# Nanobody variants against the putative metallo-hydrolase YflN

The surface of YflN that this nanobody covers is built from loops, helices and stretches of strand, and it mixes hydrophobic, polar and charged side chains. All structures and changes in binding described here are computed, not measured.

Target sequence: MKNTDTTLNFKMLTLEHNPFGASAAIYPTLLWDDNGATLVDVGYPGQLKELTTAVEQAGVWLKQIRRIVFTHQDWDHIGNVSDLQDALGNEAEIYTHANERDYIEGVVPYIKMTPQRIEARIQSLPENIREQAAALFANIPTVHVHKTFQDKDVLPFHDGVQVIHTPGHTPGHICLYLRNHRMLIAGDQLRIQDEILVGPAPEHTADMRSALESLRKLQDYDIDYVICYHGGLYGPQASVRIAQLVAEAAS

Starting nanobody: QVQLVETGGGLVQPGGSLRLSCTASGFTSDGLDSHWVRQAPGKGLEWLSSINQSGTKRSYADSVKGRFTISRDNAKNTLYLQMNSLQPDDTAVYFCARFPFRRFFYLDSYWGQGTQVTVSS

Predicted structure:
Amino acid sequence: MKNTDTTLNFKMLTLEHNPFGASAAIYPTLLWDDNGATLVDVGYPGQLKELTTAVEQAGVWLKQIRRIVFTHQDWDHIGNVSDLQDALGNEAEIYTHANERDYIEGVVPYIKMTPQRIEARIQSLPENIREQAAALFANIPTVHVHKTFQDKDVLPFHDGVQVIHTPGHTPGHICLYLRNHRMLIAGDQLRIQDEILVGPAPEHTADMRSALESLRKLQDYDIDYVICYHGGLYGPQASVRIAQLVAEAAS
Amino acid sequence: QVQLVETGGGLVQPGGSLRLSCTASGFTSDGLDSHWVRQAPGKGLEWLSSINQSGTKRSYADSVKGRFTISRDNAKNTLYLQMNSLQPDDTAVYFCARFPFRRFFYLDSYWGQGTQVTVSS
Repeated sequence: MKNTDTTLNFKMLTLEHNPFGASAAIYPTLLWDDNGATLVDVGYPGQLKELTTAVEQAGVWLKQIRRIVFTHQDWDHIGNVSDLQDALGNEAEIYTHANERDYIEGVVPYIKMTPQRIEARIQSLPENIREQAAALFANIPTVHVHKTFQDKDVLPFHDGVQVIHTPGHTPGHICLYLRNHRMLIAGDQLRIQDEILVGPAPEHTADMRSALESLRKLQDYDIDYVICYHGGLYGPQASVRIAQLVAEAAS
Repeated sequence: QVQLVETGGGLVQPGGSLRLSCTASGFTSDGLDSHWVRQAPGKGLEWLSSINQSGTKRSYADSVKGRFTISRDNAKNTLYLQMNSLQPDDTAVYFCARFPFRRFFYLDSYWGQGTQVTVSS
């Protein structure tokens, strides 16, 4: 039997990065209750200080984090994991969809970070920053995945949190649905662009057909608010906008 | 594929003006802000100005505020930089770019090849 405290706490975290003095942010999510805390995605490499500050400003001590859930393999979602685990004594359990495991464990190259794609990105940059970029790409983290999810699995450590397998952006991309809050943690399945909820970017999506089918799957859920990793919080009545996006994709 | 092409550079006398243009093709849908960045000889990249996709938010580095104006024409998919009161230390290669302001912005960025601006008497 679970603990009788059924109140799940959550907070959309803001990890700011201000290159050249302009504001920029990504939005991981912190979940916590009597069973400890969970981070959903962890930011870029080198953001441990920013992440720790954001977690502690939510009233959660960093060492309370017992689990890390990755929505998918992209570098801005998993990149801080090695530093975070070091700070946690390597005690946090890491969860992702089964179809992400081999990428995150380094068995196969990350989909968007193959040697050919890395070389193309470096060559597209101004010459004077290519060496810095190459050094960074040499240090892409991999990490052991302790357990995996399938579609519709319920998180065993938080009440009312369900996995939705939303492939397309990557093969194992997931959203998390917070049933009691009618809230979707969308990863990169949905984004906010100039205050408007939009679907996956075709240029950054490995399988666009699957990504569009994943949008249709979201219509099965009553969604009032969406946490978008890129753009922040959208709502209320997010299900209305999601239905519009599905209709636009069908035409 | 995304391609950015700058035009409008050249030689100008101190106190003069230039207007740079940047035409984009192969548009991305990531909602990326557009930027002007420069590199003077022997120096690193210096951000100058940004504009969001709708054109409603603009920002400027202190070094160019009041002298440079960013604008865009979304119908032509073109970004502009109006540069007034140019001085010799404005001599640089000027790049247009599209990137999010993230810690490792160059991982998600598109850049032009740059256009030379030389301010000399």

Numbering is sequential along each chain and follows no antibody scheme. Mutations are always in the binder, and each candidate is built from and compared with the reference, the best design so far.

Candidate 1. Histidine goes in place of Asn52 in CDR2. The starting design has no reliable bound position, so the asparagine's contacts are unknown. The result is predicted to be on par with the reference, and Asn52 stays. The variant cannot be placed reliably either, leaving no contacts to interpret.

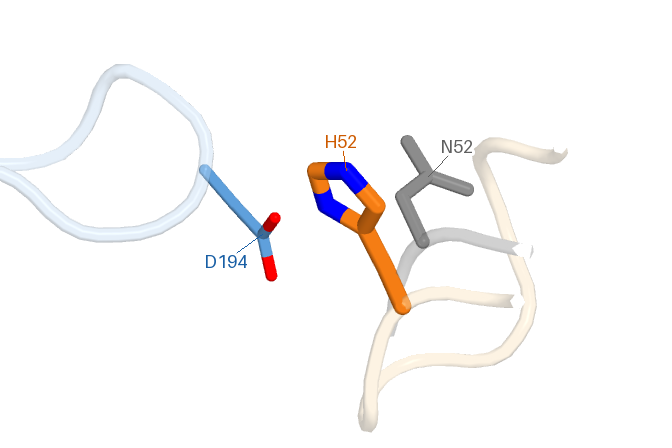
Histidine in place of Asn52, with target Asp194; close-ups show old side chains in gray, new ones in orange and target residues in blue. Here and below, any dashes link polar atoms that lie close in one sampled model; a bond that most other predictions lack is treated as absent in the text.

Candidate 2. Aspartate goes in place of Arg102, a CDR3 residue whose contacts are likewise unknown. Predicted binding is stronger, and this variant becomes the reference. The binder now has a defined pose, in which Asp102 rests against and hydrogen-bonds to target His230 and makes a backbone hydrogen bond with target Tyr44. A short acid plausibly suits this histidine better than a long, positive side chain does.

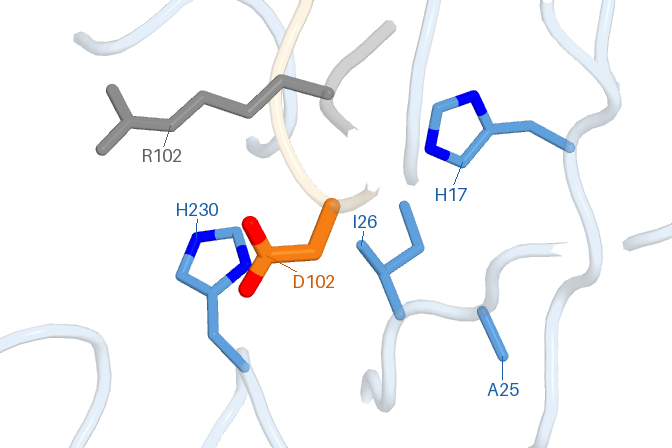
Aspartate in place of Arg102, the old binder overlaid on the new pose, with target His17, Ala25, Ile26 and His230.

Candidate 3. CDR3 takes leucine in place of Phe101, which contacts target Ala22 and Ala24, and histidine in place of Tyr106, which lies against target Leu125, Ala133 and Leu136. The pair is predicted to benefit binding and is carried forward. Leu101 keeps the Ala22 contact, His106 only grazes target Asp74, Trp75 and Asp76, and binder Phe104 leaves target Leu136. These contacts do not explain the gain, and neither mutation can be credited alone.

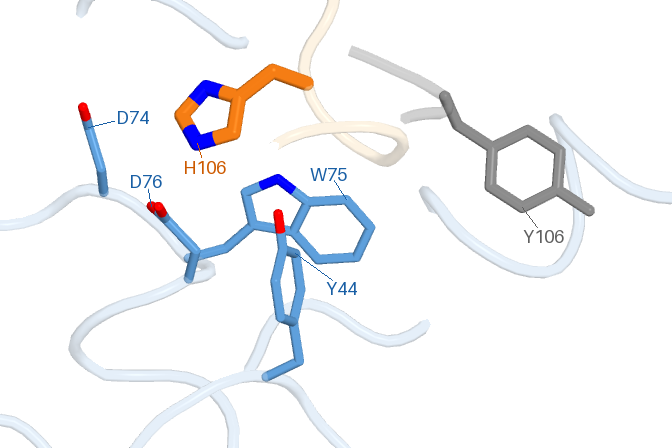
Histidine in place of Tyr106, the old binder overlaid on the new pose, with target Tyr44, Asp74, Trp75 and Asp76.

Candidate 4. Tryptophan goes in place of Asp102, which engages target Ile26, Tyr44 and His230, and glutamine in place of Leu107, a CDR3 contact for target Lys112, Met113, Arg117 and Arg121. Modelled binding is severely impaired, and the reference stands. No dependable pose remains. The bulky indole may not fit beside His230, though losing the leucine's packing could also matter.

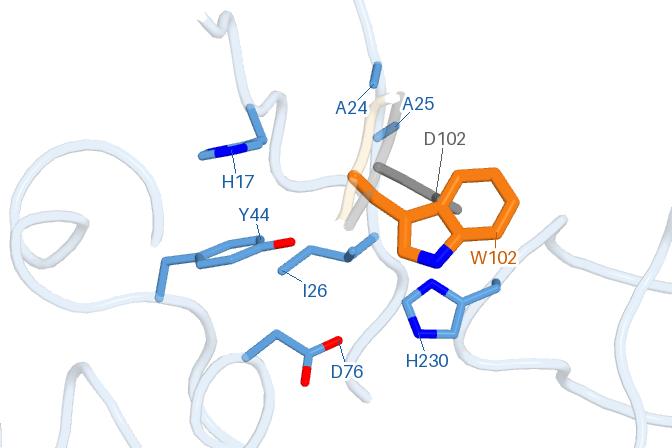
Tryptophan in place of Asp102, with target residues including His17, Ile26, Tyr44 and His230.

Candidate 5. Aspartate goes in place of Pro100, a CDR3 residue that just brushes target His204. This is predicted to be a better binder and becomes the reference. Asp100 hydrogen-bonds to His204, while binder Leu101, Phe104 and His106 gain packing against target Pro19, Leu125 and Lys112, respectively. The new bond and a less constrained loop may outweigh the losses, which include binder Lys57's salt bridge to target Glu195 and binder Asp108's own bond to His204.

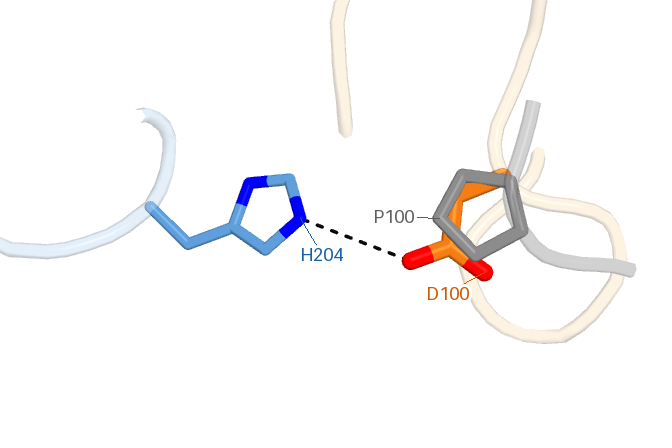
Aspartate in place of Pro100, with target His204.

Candidate 6. Glutamate goes in place of Asp100, the partner of target His204, and arginine in place of Asp108, which forms a salt bridge from CDR3 to target Arg121. In this variant, computed binding is far weaker, and both mutations are dropped. The binder loses its defined pose. Repulsion between the arginines is a likely cause, but the longer acid at 100 may contribute.

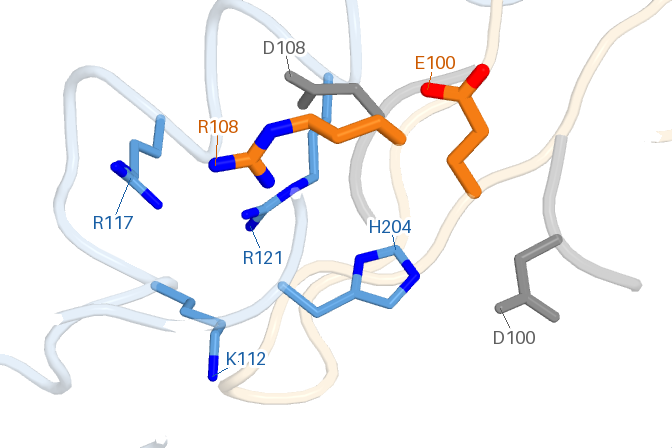
Glutamate in place of Asp100 and arginine in place of Asp108, overlaid on the earlier pose, with target Lys112, Arg117, Arg121 and His204.

Candidate 7. Proline goes in place of Asp102, which bonds to target Tyr44 and His230, and glycine in place of Phe104, which covers target Pro19, Phe20 and Leu125. The combination is predicted to be detrimental and is not kept. Pro102 contacts target Ala24 and has backbone hydrogen bonds with target His17 and Tyr44, but no bond to His230, while Gly104 hardly reaches Pro19. Losing that bond, the aromatic packing, or both probably outweighs gains elsewhere.

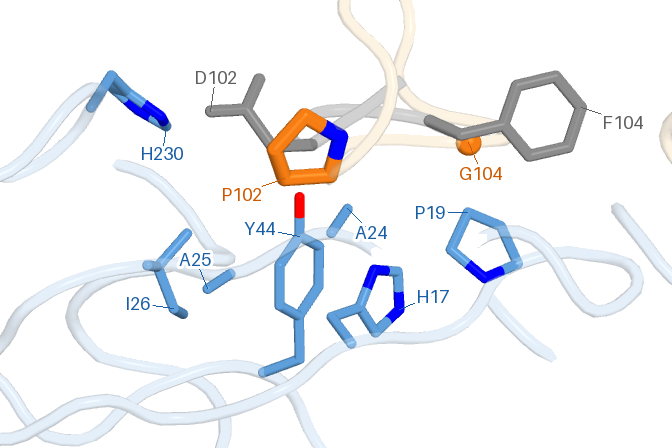
Proline in place of Asp102 and glycine in place of Phe104, with target residues including His17, Pro19, Ala24, Tyr44 and His230.

Candidate 8. Isoleucine goes in place of Phe105, and glutamine in place of Asp108. The phenylalanine, in CDR3, occupies a hydrophobic patch of target Trp75, Leu125, Ala133, Leu136 and Phe137, and the aspartate pairs with target Arg121. Predicted binding is impaired, so the reference holds. Ile105 retains part of the patch and adds target Tyr44, while Gln108 trades the salt bridge for a hydrogen bond to target Ser124. The missing charge or the isoleucine's branched shape could be responsible.

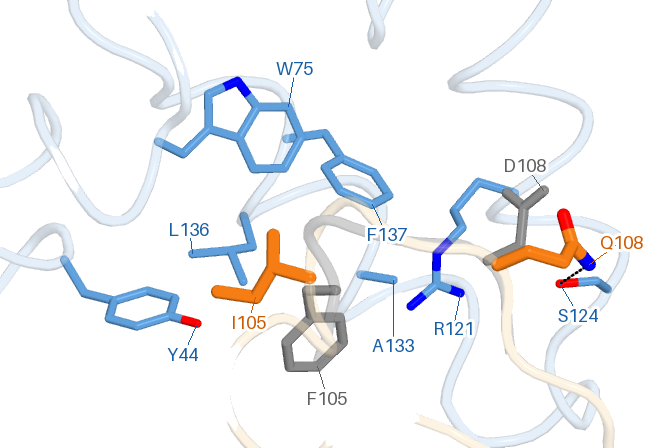
Isoleucine in place of Phe105 and glutamine in place of Asp108, with target residues including Trp75, Arg121, Ser124 and Phe137.

Candidate 9. Leucine goes in place of Phe105, on that same patch, and glutamate in place of Leu107, which now leans on target His204. The variant is expected to bind better and becomes the reference. Leu105 contacts target Trp75 and Leu125 and makes a backbone hydrogen bond with target Arg121. Glu107 keeps the His204 contact and forms a salt bridge with target Lys112, which may offset its closeness to the target's negative Asp74. Binder Ser54 and Phe104 also gain hydrogen bonds to target Asp194 and Tyr44, respectively. Each mutation's share is unresolved.

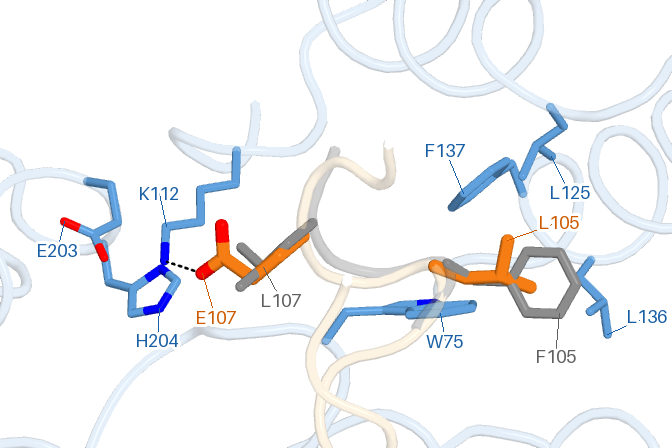
Leucine in place of Phe105 and glutamate in place of Leu107, with target residues including Trp75, Lys112, Leu125 and His204.

Candidate 10. Phenylalanine goes in place of His106, which hydrogen-bonds to target Asp74, sits among target Trp75, Asp76 and Lys112, and has a backbone bond with target Arg121. Modelled binding is weaker, and His106 stays. Phe106 lies instead against target Phe20, Gln132, Ala133, Leu136 and Phe137, and binder Asp102 loses its bonds to target Tyr44 and His230. The nonpolar ring cannot bond to Asp74 and seems to draw the loop toward more hydrophobic surface.

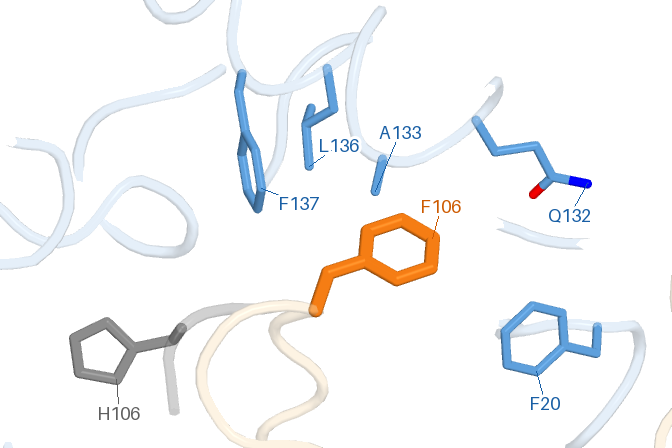
Phenylalanine in place of His106, the old binder overlaid on the new pose, with target Phe20, Gln132, Ala133, Leu136 and Phe137.

Candidate 11. Arginine returns in place of Asp102, the partner of target Tyr44 and His230. This is predicted to be detrimental to binding, and the aspartate is retained. Arg102 keeps the Tyr44 bond and reaches the backbone of target Ile192, but it no longer hydrogen-bonds to His230 and sits close to target Arg191. The lost bond and charge repulsion are the likely costs.

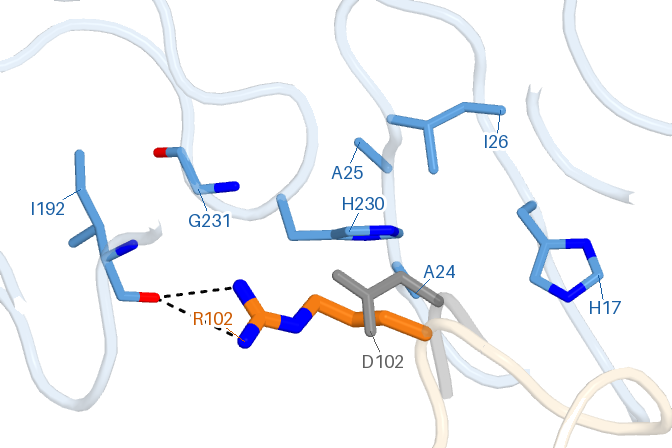
Arginine in place of Asp102, with target residues including His17, Ile26, Ile192 and His230.

Candidate 12. Phenylalanine goes in place of Leu105, which touches target Trp75 and Leu125, and tyrosine in place of His106, the partner of target Asp74. Computed binding is greatly impaired, and neither is kept. Phe105 contacts target Trp75, Leu136 and Phe137 but lacks the leucine's backbone bond with target Arg121. Tyr106 stays beside Asp74 without hydrogen-bonding to it, and CDR1 and CDR2 lose contacts with target Gln193 and Asp194. Together, the larger rings may keep the binder from seating fully.

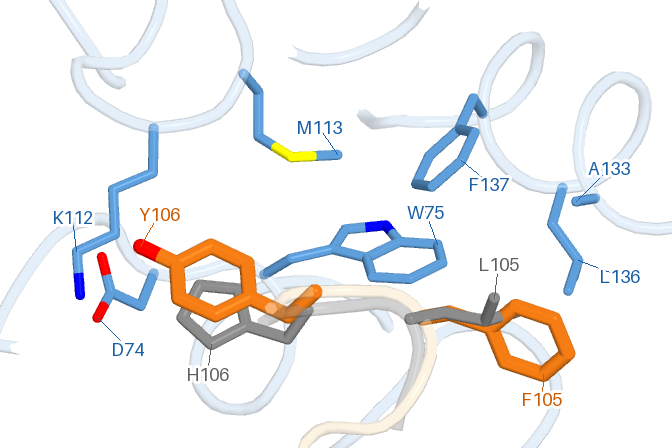
Phenylalanine in place of Leu105 and tyrosine in place of His106, with target residues including Asp74, Trp75, Lys112 and Phe137.

Candidate 13. Tyrosine goes in place of Arg103, and phenylalanine in place of His106. The CDR3 arginine forms a salt bridge with target Asp188 and contacts target His204 and His230, while the histidine bonds to target Asp74. The prediction is a poorer binder, leaving the reference unchanged. The pose shifts, with Tyr103 hydrogen-bonding to target His169 and Asp188 and Phe106 again moving to the hydrophobic patch. Phe106 is unfavorable by itself, so the tyrosine's effect is uncertain.

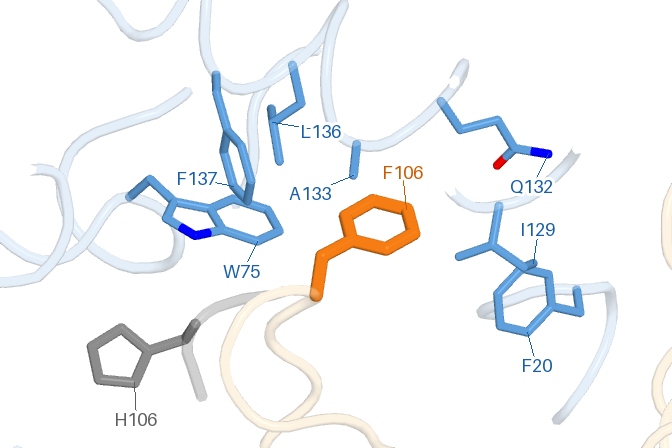
Phenylalanine in place of His106, the old binder overlaid on the new pose, with target residues including Trp75, Ile129, Leu136 and Phe137.

Candidate 14. Isoleucine goes in place of Arg58, a CDR2 residue without consistent target contact, and threonine in place of Leu105, which engages target Trp75, Leu125 and Arg121. Predicted binding is impaired, and the reference remains. Neither new residue holds a contact, and binder Asp102 loses its bonds to target Tyr44 and His230. Threonine is probably too small and polar for the patch, although an indirect effect of Ile58 is possible.

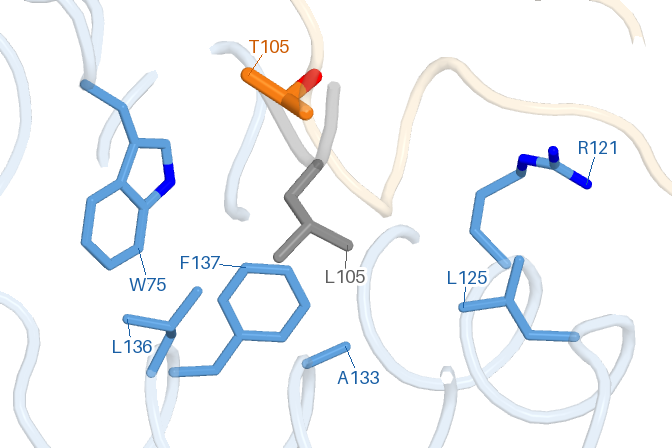
Threonine in place of Leu105, with target Trp75, Arg121, Leu125, Ala133, Leu136 and Phe137.

The best design overall is candidate 9, which has a confidently modelled interface and is predicted to bind far better than the start. Its mutations, all in CDR3, give Asp100, Leu101, Asp102, Leu105, His106 and Glu107.

Final nanobody: QVQLVETGGGLVQPGGSLRLSCTASGFTSDGLDSHWVRQAPGKGLEWLSSINQSGTKRSYADSVKGRFTISRDNAKNTLYLQMNSLQPDDTAVYFCARFDLDRFLHEDSYWGQGTQVTVSS

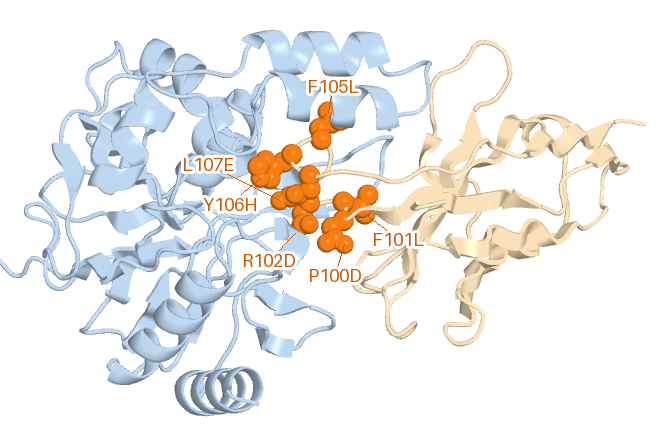
The final complex, with the target pale blue, the binder pale orange and side chains that differ from the start as orange spheres.

Against YflN, the predictions favor a CDR3 whose polar side chains each meet a matching partner: Asp102 with target His230, Arg103 with target Asp188, His106 with target Asp74, Glu107 with target Lys112 and Asp108 with target Arg121. Aspartate is also preferred to proline at 100, although its bond to target His204 is not evident in the final model.

Hydrophobic side chains at binder positions 101, 104 and 105 cover the target's Pro19 loop, Trp75 and Leu125. The binder's framework Leu45, Trp47 and Trp111 gather around target Phe20, and its Asn52 and Ser54 bond to target Asp194.

The clearest things to avoid are arginine at 102 and phenylalanine at 106, each unfavorable alone. From paired mutations, the predictions also caution against removing the acid at 108 or the ring at 104, placing isoleucine or threonine at 105, and combining phenylalanine at 105 with tyrosine at 106.